An antibody Fv against the ribonuclease P protein component from Planctomycetales

The target is the protein component of ribonuclease P from Planctomycetales, a bacterial protein that assists a catalytic RNA in maturing transfer RNA. The chain shown may be one domain of it.

Target sequence: MSQYGFPKSVRLLKPAEFSYVFEQRCSKVDSLIVVYAAYGTSSRPRLGMAVSRKFGNAVIRNRWKRSLREAFRRVQNELPRNLDLVVLPRRGASPDTIRLQSSLKKLAACNASKLSQKQPPLENPS

The binder is an antibody Fv, a VH domain paired with a VL domain. Its residues are numbered sequentially along each chain shown, not by an antibody scheme.

Starting Fv: VH: EVQLVESGGGLVQPGGSLRLSCAASGFSIYTNFIHWVRQSPGKGLEWVARILPDRDFKRYADSVKGRFTISADTSKNTAYLQMNSLRAEDTAIYYCSRILNNANFPFAYWGQGTLVTVSS VL: DIQMTQSPILLSASVGDRVTITCRASQDIGNDLAWYQQRTNGSPRLLIYSASNLQSGVPSRFSGSRSGTDFTLTISSLQPEDEADYYCQQYYSDDFTFGAGTKVEIK

Computed backbone of the complex, before any changes:
């Protein structure tokens, strides 16, 4: 498997998976995107994209999806492990793949820190 | 303290069935991944299956898929491995193990193991 | 599946020696590698996780390092109680594959 691939195993596909992430109420935002996070079921980070019709027509929405996928593919090995990430565009933002790479890394790291404070790992060895 | 205790191993004929138990204490299995890992002279250490009960999540190694079923009874804080259609190559010491934590997936806690021998 | 190749298979050394064991991954796994110790009649024991992080309760003479897809476990001064089998294991992918092991014997 390519380390920069986007296989099904790194994608959130089912509505229940999205719902679980939103229910953790753990998110961070910048000028481009909102990123929600939860502890996942895989050792690798996974991506879900929530690009609703309110962000534009099909061309605009597909551009966002392609840019987010490409950004994730490029930085996935620099993201926190074991996280499910759901990403939404910000109103008025433009899908710039290079800027999205930076946003994903920063916001995922901030979410991981926030998540560990809200939901610390249970029964760690000492 | 975290402890895992396997039981239910024994001698069984090919095609037979056996159910292993993994009794956990010091933590809840509901929110923690529990794995089965086996060790044999021929194949060494081999991951078998994992469960995360709060997500209703189960996964199996290809070598056991369709024959083994992992399950949990959270009221007893116990995981199980139901092994059907057993083969000679399933002969191994079976360990249950817990990962370090939700942010780190290496196997940090191991039970003592239970021996399964599949022989005529 | 990601293959983990360990060497040597067998290592004999004296108390006090510096011992190194290597493990090579068949692809880039980042730092998602663990080292385990297993003494005779014992269960595996986590020594190192994330390639170089020492697990709680493990003596400081154990250390781990990474160079690309090559990983090294080092025992800086071998002790009698370090006689054991040692295994690497990747957890980058959810197939959780192990190396074949290295037996460390005291001369």

The site combines a loop running from Gly40 to Arg44, flanking strand residues Tyr39 and Arg46, and a second loop at Arg81 and Asn82 that leads to Asp84. Helix residues Tyr20 and Asn77 lie alongside, and the chain's tail contributes Glu123 and Asn124. The surface is mostly polar, with several arginines and a few acidic residues. Every structure and every binding effect described here is a computational prediction, not a laboratory measurement.

The first round joins two VH mutations, phenylalanine 27 to arginine and arginine 55 to proline. Phe27 has no steady contact with the target. Arg55 lies against target Tyr20 and Thr41, hydrogen-bonds through its side chain to the backbone of Tyr39, and forms a salt bridge with Asp84, although Arg46, of like charge, is close by. The double variant, set against the starting Fv, is predicted to be a far weaker binder of the target, so the start remains the parent sequence. The model gives no reliable pose, so no new contacts can be read. Proline has no charge with which to keep the salt bridge, which probably matters, but the two mutations are not separated here.

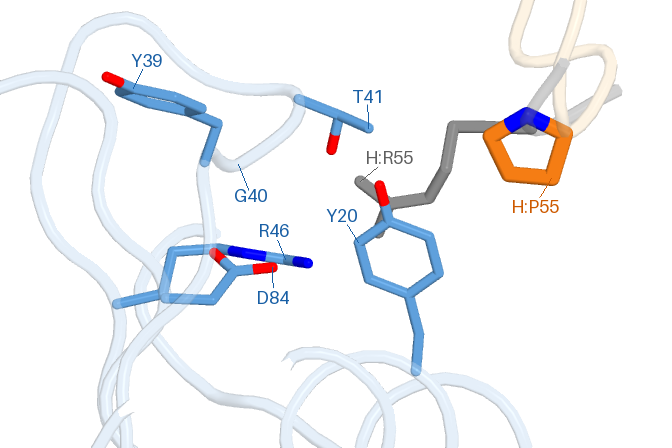
VH arginine 55 to proline, laid onto the earlier pose, with the old side chain gray, the new one orange and target residues Tyr20, Tyr39, Thr41 and Asp84 among those in blue. Here and below, any dashes link polar atoms that lie close in one sampled model; the text follows the consensus of the predictions, so the two can differ.

The next round changes VH tyrosine 109 to phenylalanine. Tyr109 only grazes target Glu123. Tyrosine 109 to phenylalanine vs. the parent sequence: predicted equivalent, and the parent is kept. Phe109 now rests against Glu123, and VL Asp32 gains contact with Arg81. The lost hydroxyl had no recorded hydrogen bond to the target, which may be why its removal costs so little.

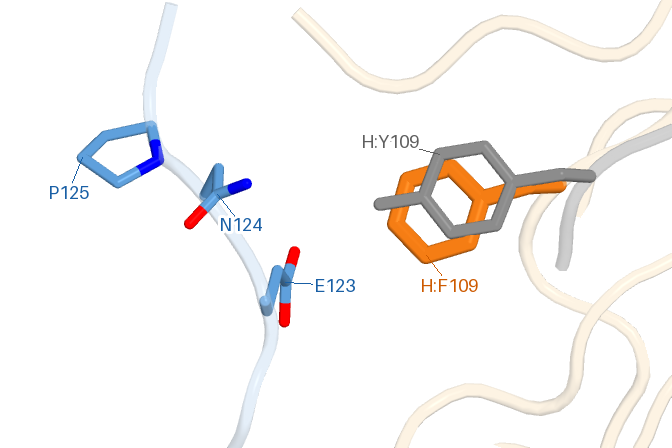
VH tyrosine 109 to phenylalanine, near target residues Glu123, Asn124 and Pro125.

VH leucine 100 to threonine follows. Leu100 makes no steady contact with the target. It is the threonine variant whose binding is assessed here, and that binding is predicted to be far weaker than that of the parent sequence, which stays in place. Again no pose can be trusted, and the contacts do not explain the loss. Threonine is smaller and more polar than leucine, so the loop may lose internal support, but this is only a guess.

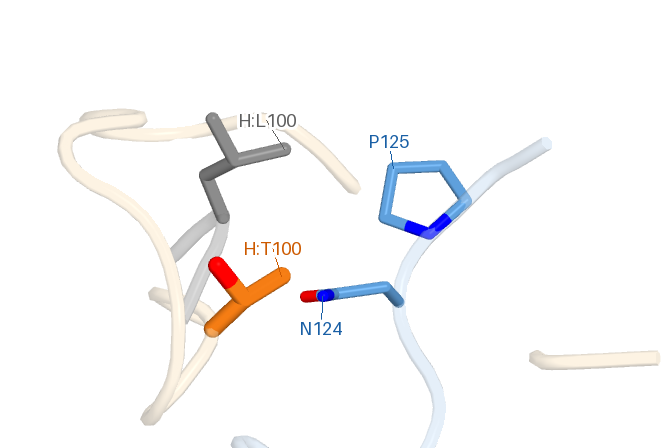
VH leucine 100 to threonine, laid onto the earlier pose near target residues Asn124 and Pro125.

In the following round VH asparagine 102 becomes lysine. Asn102 sits against target Tyr39, and its backbone hydrogen-bonds to Asn82. Regarding the target, the lysine variant is predicted to be a better binder than the parent sequence, and it becomes the new parent. Lys102 keeps both contacts, so their listing does not account for the gain. A longer, positively charged side chain may suit the aromatic face of Tyr39 better.

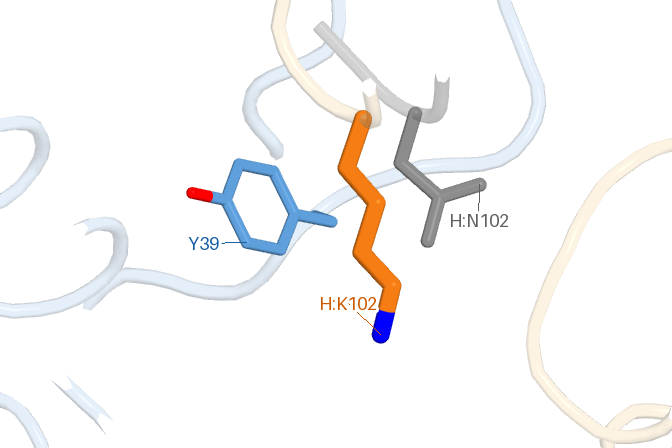
VH asparagine 102 to lysine, beside target Tyr39.

VH aspartate 54 to glutamate is tried next. Asp54 has no steady contact with the target. The glutamate variant keeps its predicted affinity, about level with the parent sequence, which is not replaced. Glu54 just reaches target Tyr20. The extra length keeps the negative charge but seems to add too slight a contact to matter.

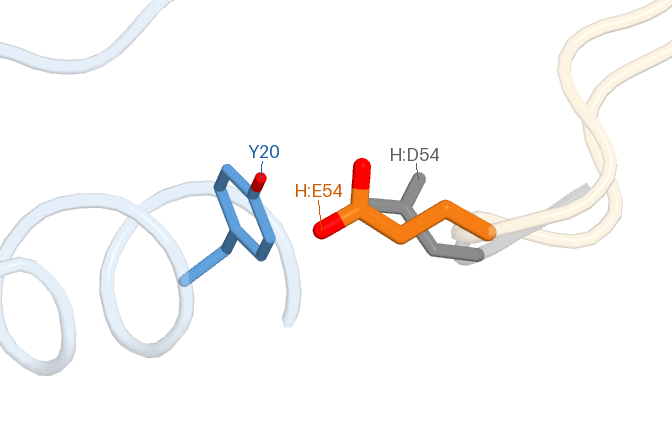
VH aspartate 54 to glutamate, near target Tyr20.

Another round returns to VH arginine 55, now changed to methionine. In the parent's pose Arg55 lies against target Tyr20 and Thr41 and hydrogen-bonds to the backbone of Tyr39, close to Arg46; the salt bridge with Asp84 is not recorded in this pose. The methionine variant, set against the parent sequence, is predicted to be a far weaker binder, and the parent stands. Met55 still covers Tyr20 and Thr41, and VH Phe105 gains contact with Thr41. What is missing is the hydrogen bond and the positive charge, which methionine cannot supply; that is the likely reason for the large loss.

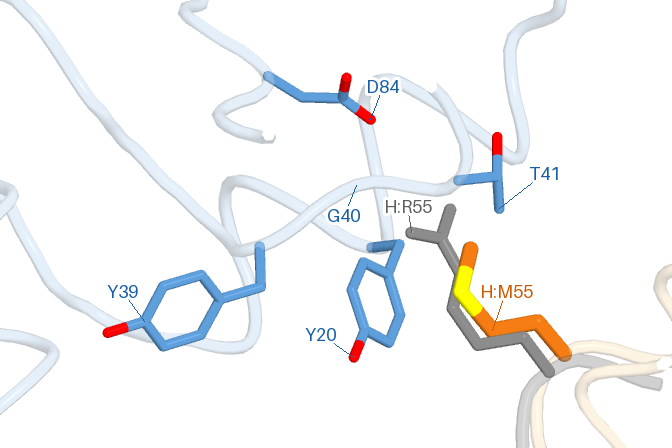
VH arginine 55 to methionine, with target residues Tyr20, Tyr39, Gly40, Thr41 and Asp84.

Two VH mutations then come together: aspartate 54 to glutamate again, with phenylalanine 105 to tryptophan. Asp54 is still without steady contact, while Phe105 lies against target Ser42, Ser43 and Asn82. The double variant vs. the parent sequence: predicted stronger, and it becomes the new parent. Glu54 now hydrogen-bonds to Tyr20. Trp105 keeps the old contacts, extends to Thr41 and hydrogen-bonds to Asn82. Since the glutamate alone left the same parent about level, the larger tryptophan probably brings much of the gain, though the pair may also work together.

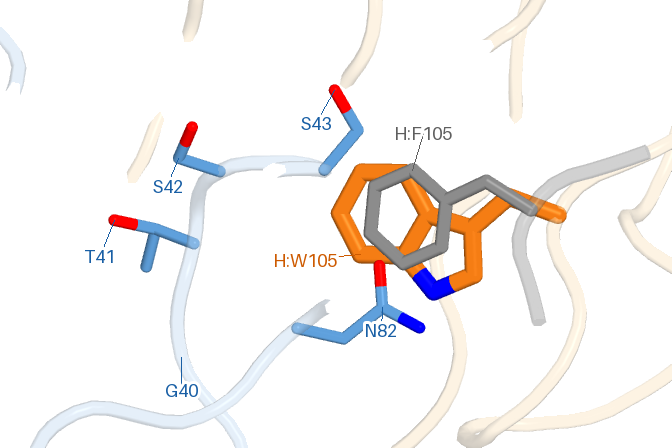
VH phenylalanine 105 to tryptophan, with target residues Gly40, Thr41, Ser42, Ser43 and Asn82.

Attention moves to the light chain, where VL glycine 30 becomes leucine. Gly30, with no side chain, makes no steady contact. It is the leucine variant whose binding is assessed here, and that binding is predicted to be stronger than that of the parent sequence, so leucine is carried forward. Leu30 now rests on target Asn77. The likely reason is simple: a side chain covers surface that glycine leaves bare.

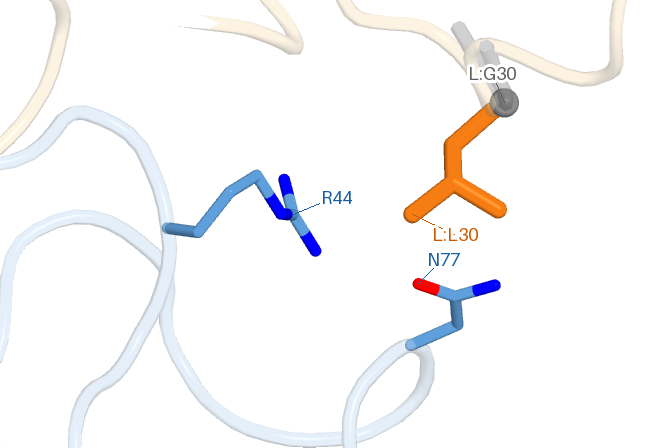
VL glycine 30 to leucine, near target residues Arg44 and Asn77.

VH lysine 102 is next changed to leucine. Lys102 lies against target Tyr39. Regarding the target, the leucine variant is predicted to be a worse binder than the parent sequence, which is retained. Leu102 touches Tyr39 too, so contact alone does not explain the drop. The lost positive charge is the plainest candidate.

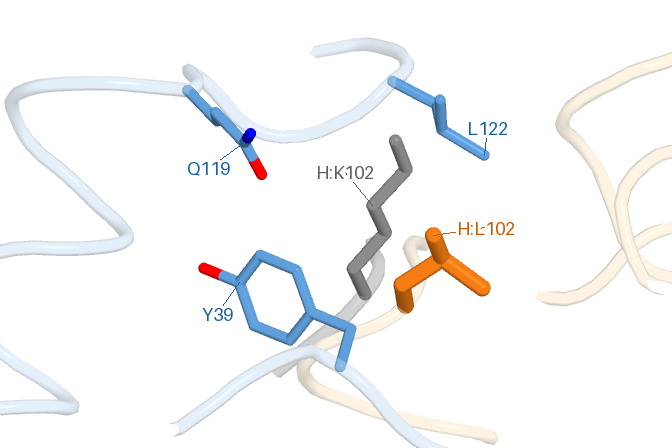
VH lysine 102 to leucine, with target residues Tyr39, Gln119 and Leu122.

VH phenylalanine 57 to leucine comes next. Phe57 rests on target Thr41. The leucine variant is predicted to lose affinity, and the parent sequence remains. Leu57 still meets Thr41, but it is smaller and not aromatic, so it may cover the loop less fully.

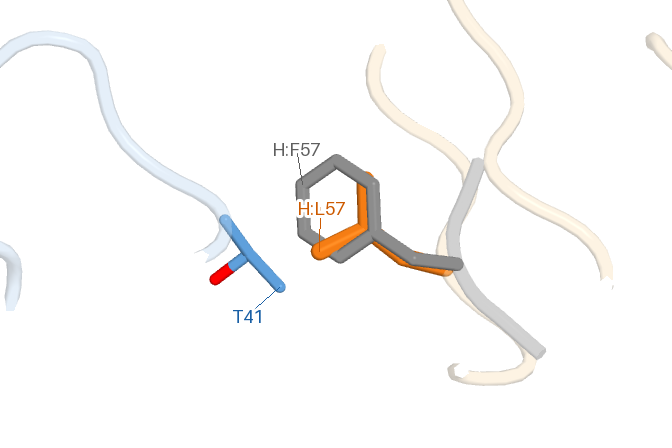
VH phenylalanine 57 to leucine, against target Thr41.

In another round VH alanine 103 becomes methionine. Ala103 hydrogen-bonds to target Asn82 through its backbone. The methionine variant, set against the parent sequence, is predicted to be an equivalent binder, and the parent is kept. Met103 reaches Tyr39 and Leu83, but its backbone bond to Asn82 disappears, as do the Trp105 hydrogen bond to Asn82 and the VL Tyr92 contact with Asn77. The larger side chain's new contacts appear to be offset by these losses.

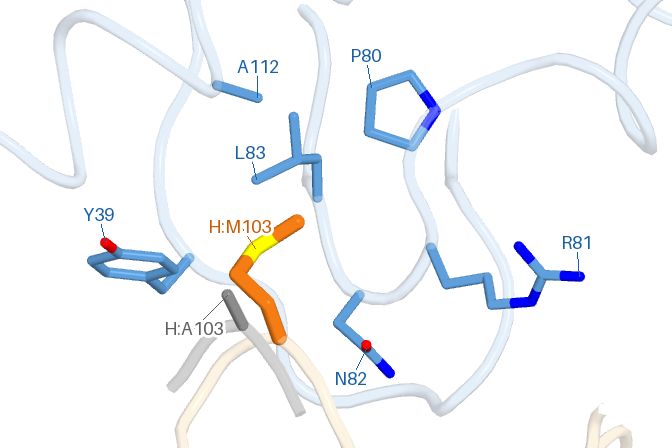
VH alanine 103 to methionine, with target residues Tyr39, Asn82 and Leu83 among those drawn.

Two VL mutations are then made together, leucine 30 to histidine and tyrosine 92 to glutamate. Leu30 rests on target Asn77. Tyr92 lies against Arg44 and Asn77, hydrogen-bonds to Asn77, and bonds to Ser43 through its backbone. The double variant vs. the parent sequence: predicted weaker, so the parent stays. His30 still touches Asn77. Glu92 keeps the backbone bond and forms salt bridges with Arg44 and Arg81, but gives up Asn77; the Trp105 hydrogen bond to Asn82 also goes, along with VL Asp32's packing against Arg81. The new charge pairs evidently do not make up for the rest, and the share of each mutation is unknown.

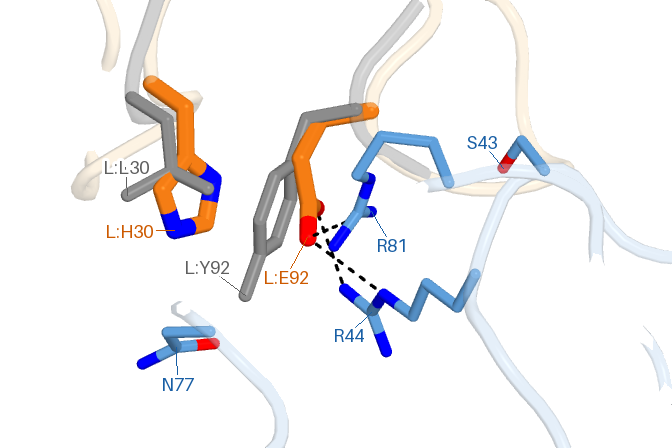
VL leucine 30 to histidine and tyrosine 92 to glutamate, with target residues Ser43, Arg44, Asn77 and Arg81.

VH tryptophan 105 to phenylalanine is now tested by itself. Trp105 lies against target Thr41, Ser42, Ser43 and Asn82 and hydrogen-bonds to Asn82. It is the phenylalanine variant whose binding is assessed here, and that binding is predicted to be weaker than that of the parent sequence, which is unchanged. Phe105 loses Thr41 and the hydrogen bond, while VL Tyr91 gains a backbone bond to Ser43. The smaller ring, which cannot hydrogen-bond as tryptophan does, is the likely cause.

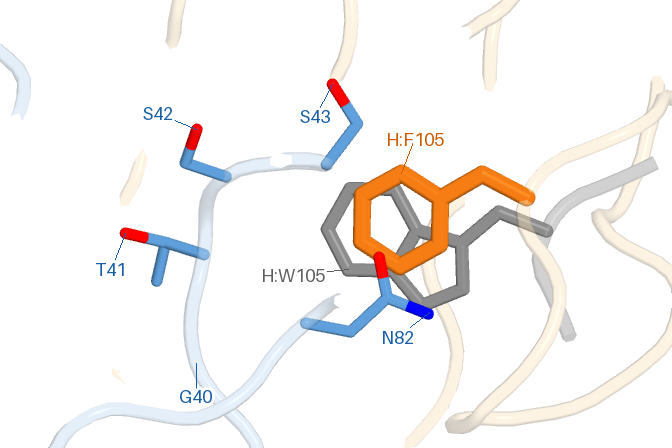
VH tryptophan 105 to phenylalanine, with target residues Gly40, Thr41, Ser42, Ser43 and Asn82.

The round after this pairs VH phenylalanine 57 to asparagine with VH asparagine 101 to arginine. Phe57 rests on target Thr41, and Asn101 on Asn124. Regarding the target, the double variant is predicted to be a far worse binder than the parent sequence, and it is set aside. Asn57 still touches Thr41, but Arg101 finds no steady contact. Arg55 loses its bonds to Tyr39 and Asp84, and Ala103 its bond to Asn82. The small, polar Asn57 and the bulky, charged Arg101 may both disturb the fit, but their effects cannot be divided.

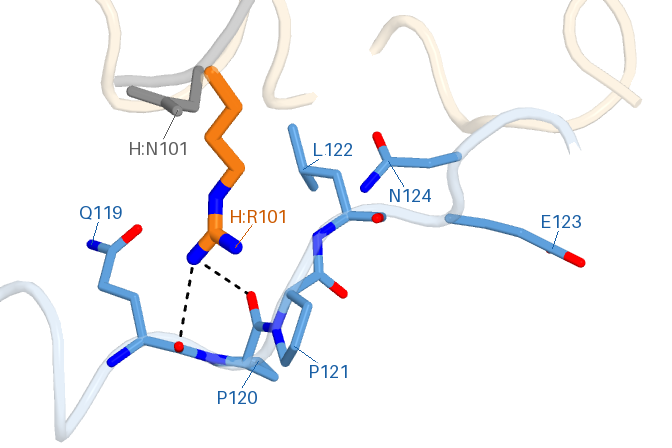
VH asparagine 101 to arginine, with target residues Gln119 through Asn124.

VH phenylalanine 33 to tryptophan is also tried. Phe33 lies against target Thr41. The tryptophan variant keeps its predicted affinity, about equal to the parent sequence, which is not replaced. Trp33 holds Thr41, and Lys102 gains a backbone bond to Asn82, but Glu54 lets go of Tyr20 and Arg55 loses its bond to Tyr39. The larger ring seems to offer no net advantage.

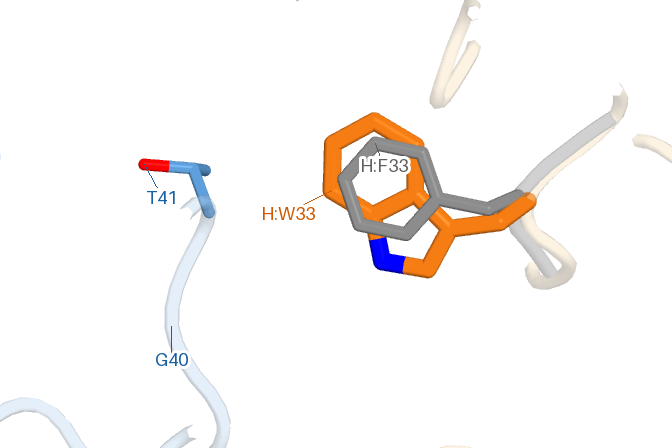
VH phenylalanine 33 to tryptophan, with target residues Gly40 and Thr41.

The best design overall is therefore the parent sequence that carries VH Lys102, Glu54 and Trp105 with VL Leu30. It is predicted to bind far better than the starting Fv, through a confidently modelled interface.

Final Fv: VH: EVQLVESGGGLVQPGGSLRLSCAASGFSIYTNFIHWVRQSPGKGLEWVARILPERDFKRYADSVKGRFTISADTSKNTAYLQMNSLRAEDTAIYYCSRILNKANWPFAYWGQGTLVTVSS VL: DIQMTQSPILLSASVGDRVTITCRASQDILNDLAWYQQRTNGSPRLLIYSASNLQSGVPSRFSGSRSGTDFTLTISSLQPEDEADYYCQQYYSDDFTFGAGTKVEIK

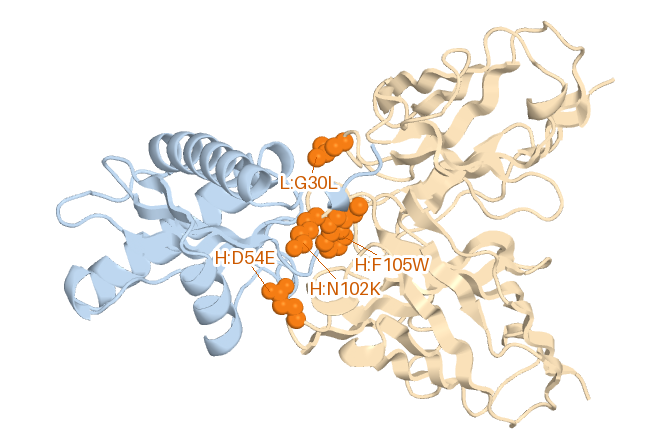
The whole final complex, with the target pale blue, the binder pale orange and the side chains that differ from the start as orange spheres.

What the predictions favor at this target is a polar, well-anchored grip around the Thr41 loop. VH 55 calls for arginine: methionine keeps the packing yet loses heavily, and proline fares as badly in a joint change. VH 105 favors tryptophan, wide enough to span Thr41 to Asn82 and able to hydrogen-bond. VH 102, beside Tyr39, favors lysine over both asparagine and leucine. VH 57 favors phenylalanine over leucine, and asparagine there belongs to a pair that does far worse. VH 33 accepts either phenylalanine or tryptophan.

On the light chain, position 30 favors leucine over glycine, to cover Asn77; histidine is less certain, having been tried only alongside another change. Tyrosine at VL 92 looks worth keeping for the same reason, with the same doubt. VH 54 tolerates glutamate, whose own benefit is unproven. VH 103 and 109 tolerate the changes tried. The predictions advise against removing the charge at VH 55, against threonine at VH 100 even though that residue does not touch the target, and against assuming that new salt bridges to the target's arginines will repay lost contacts elsewhere.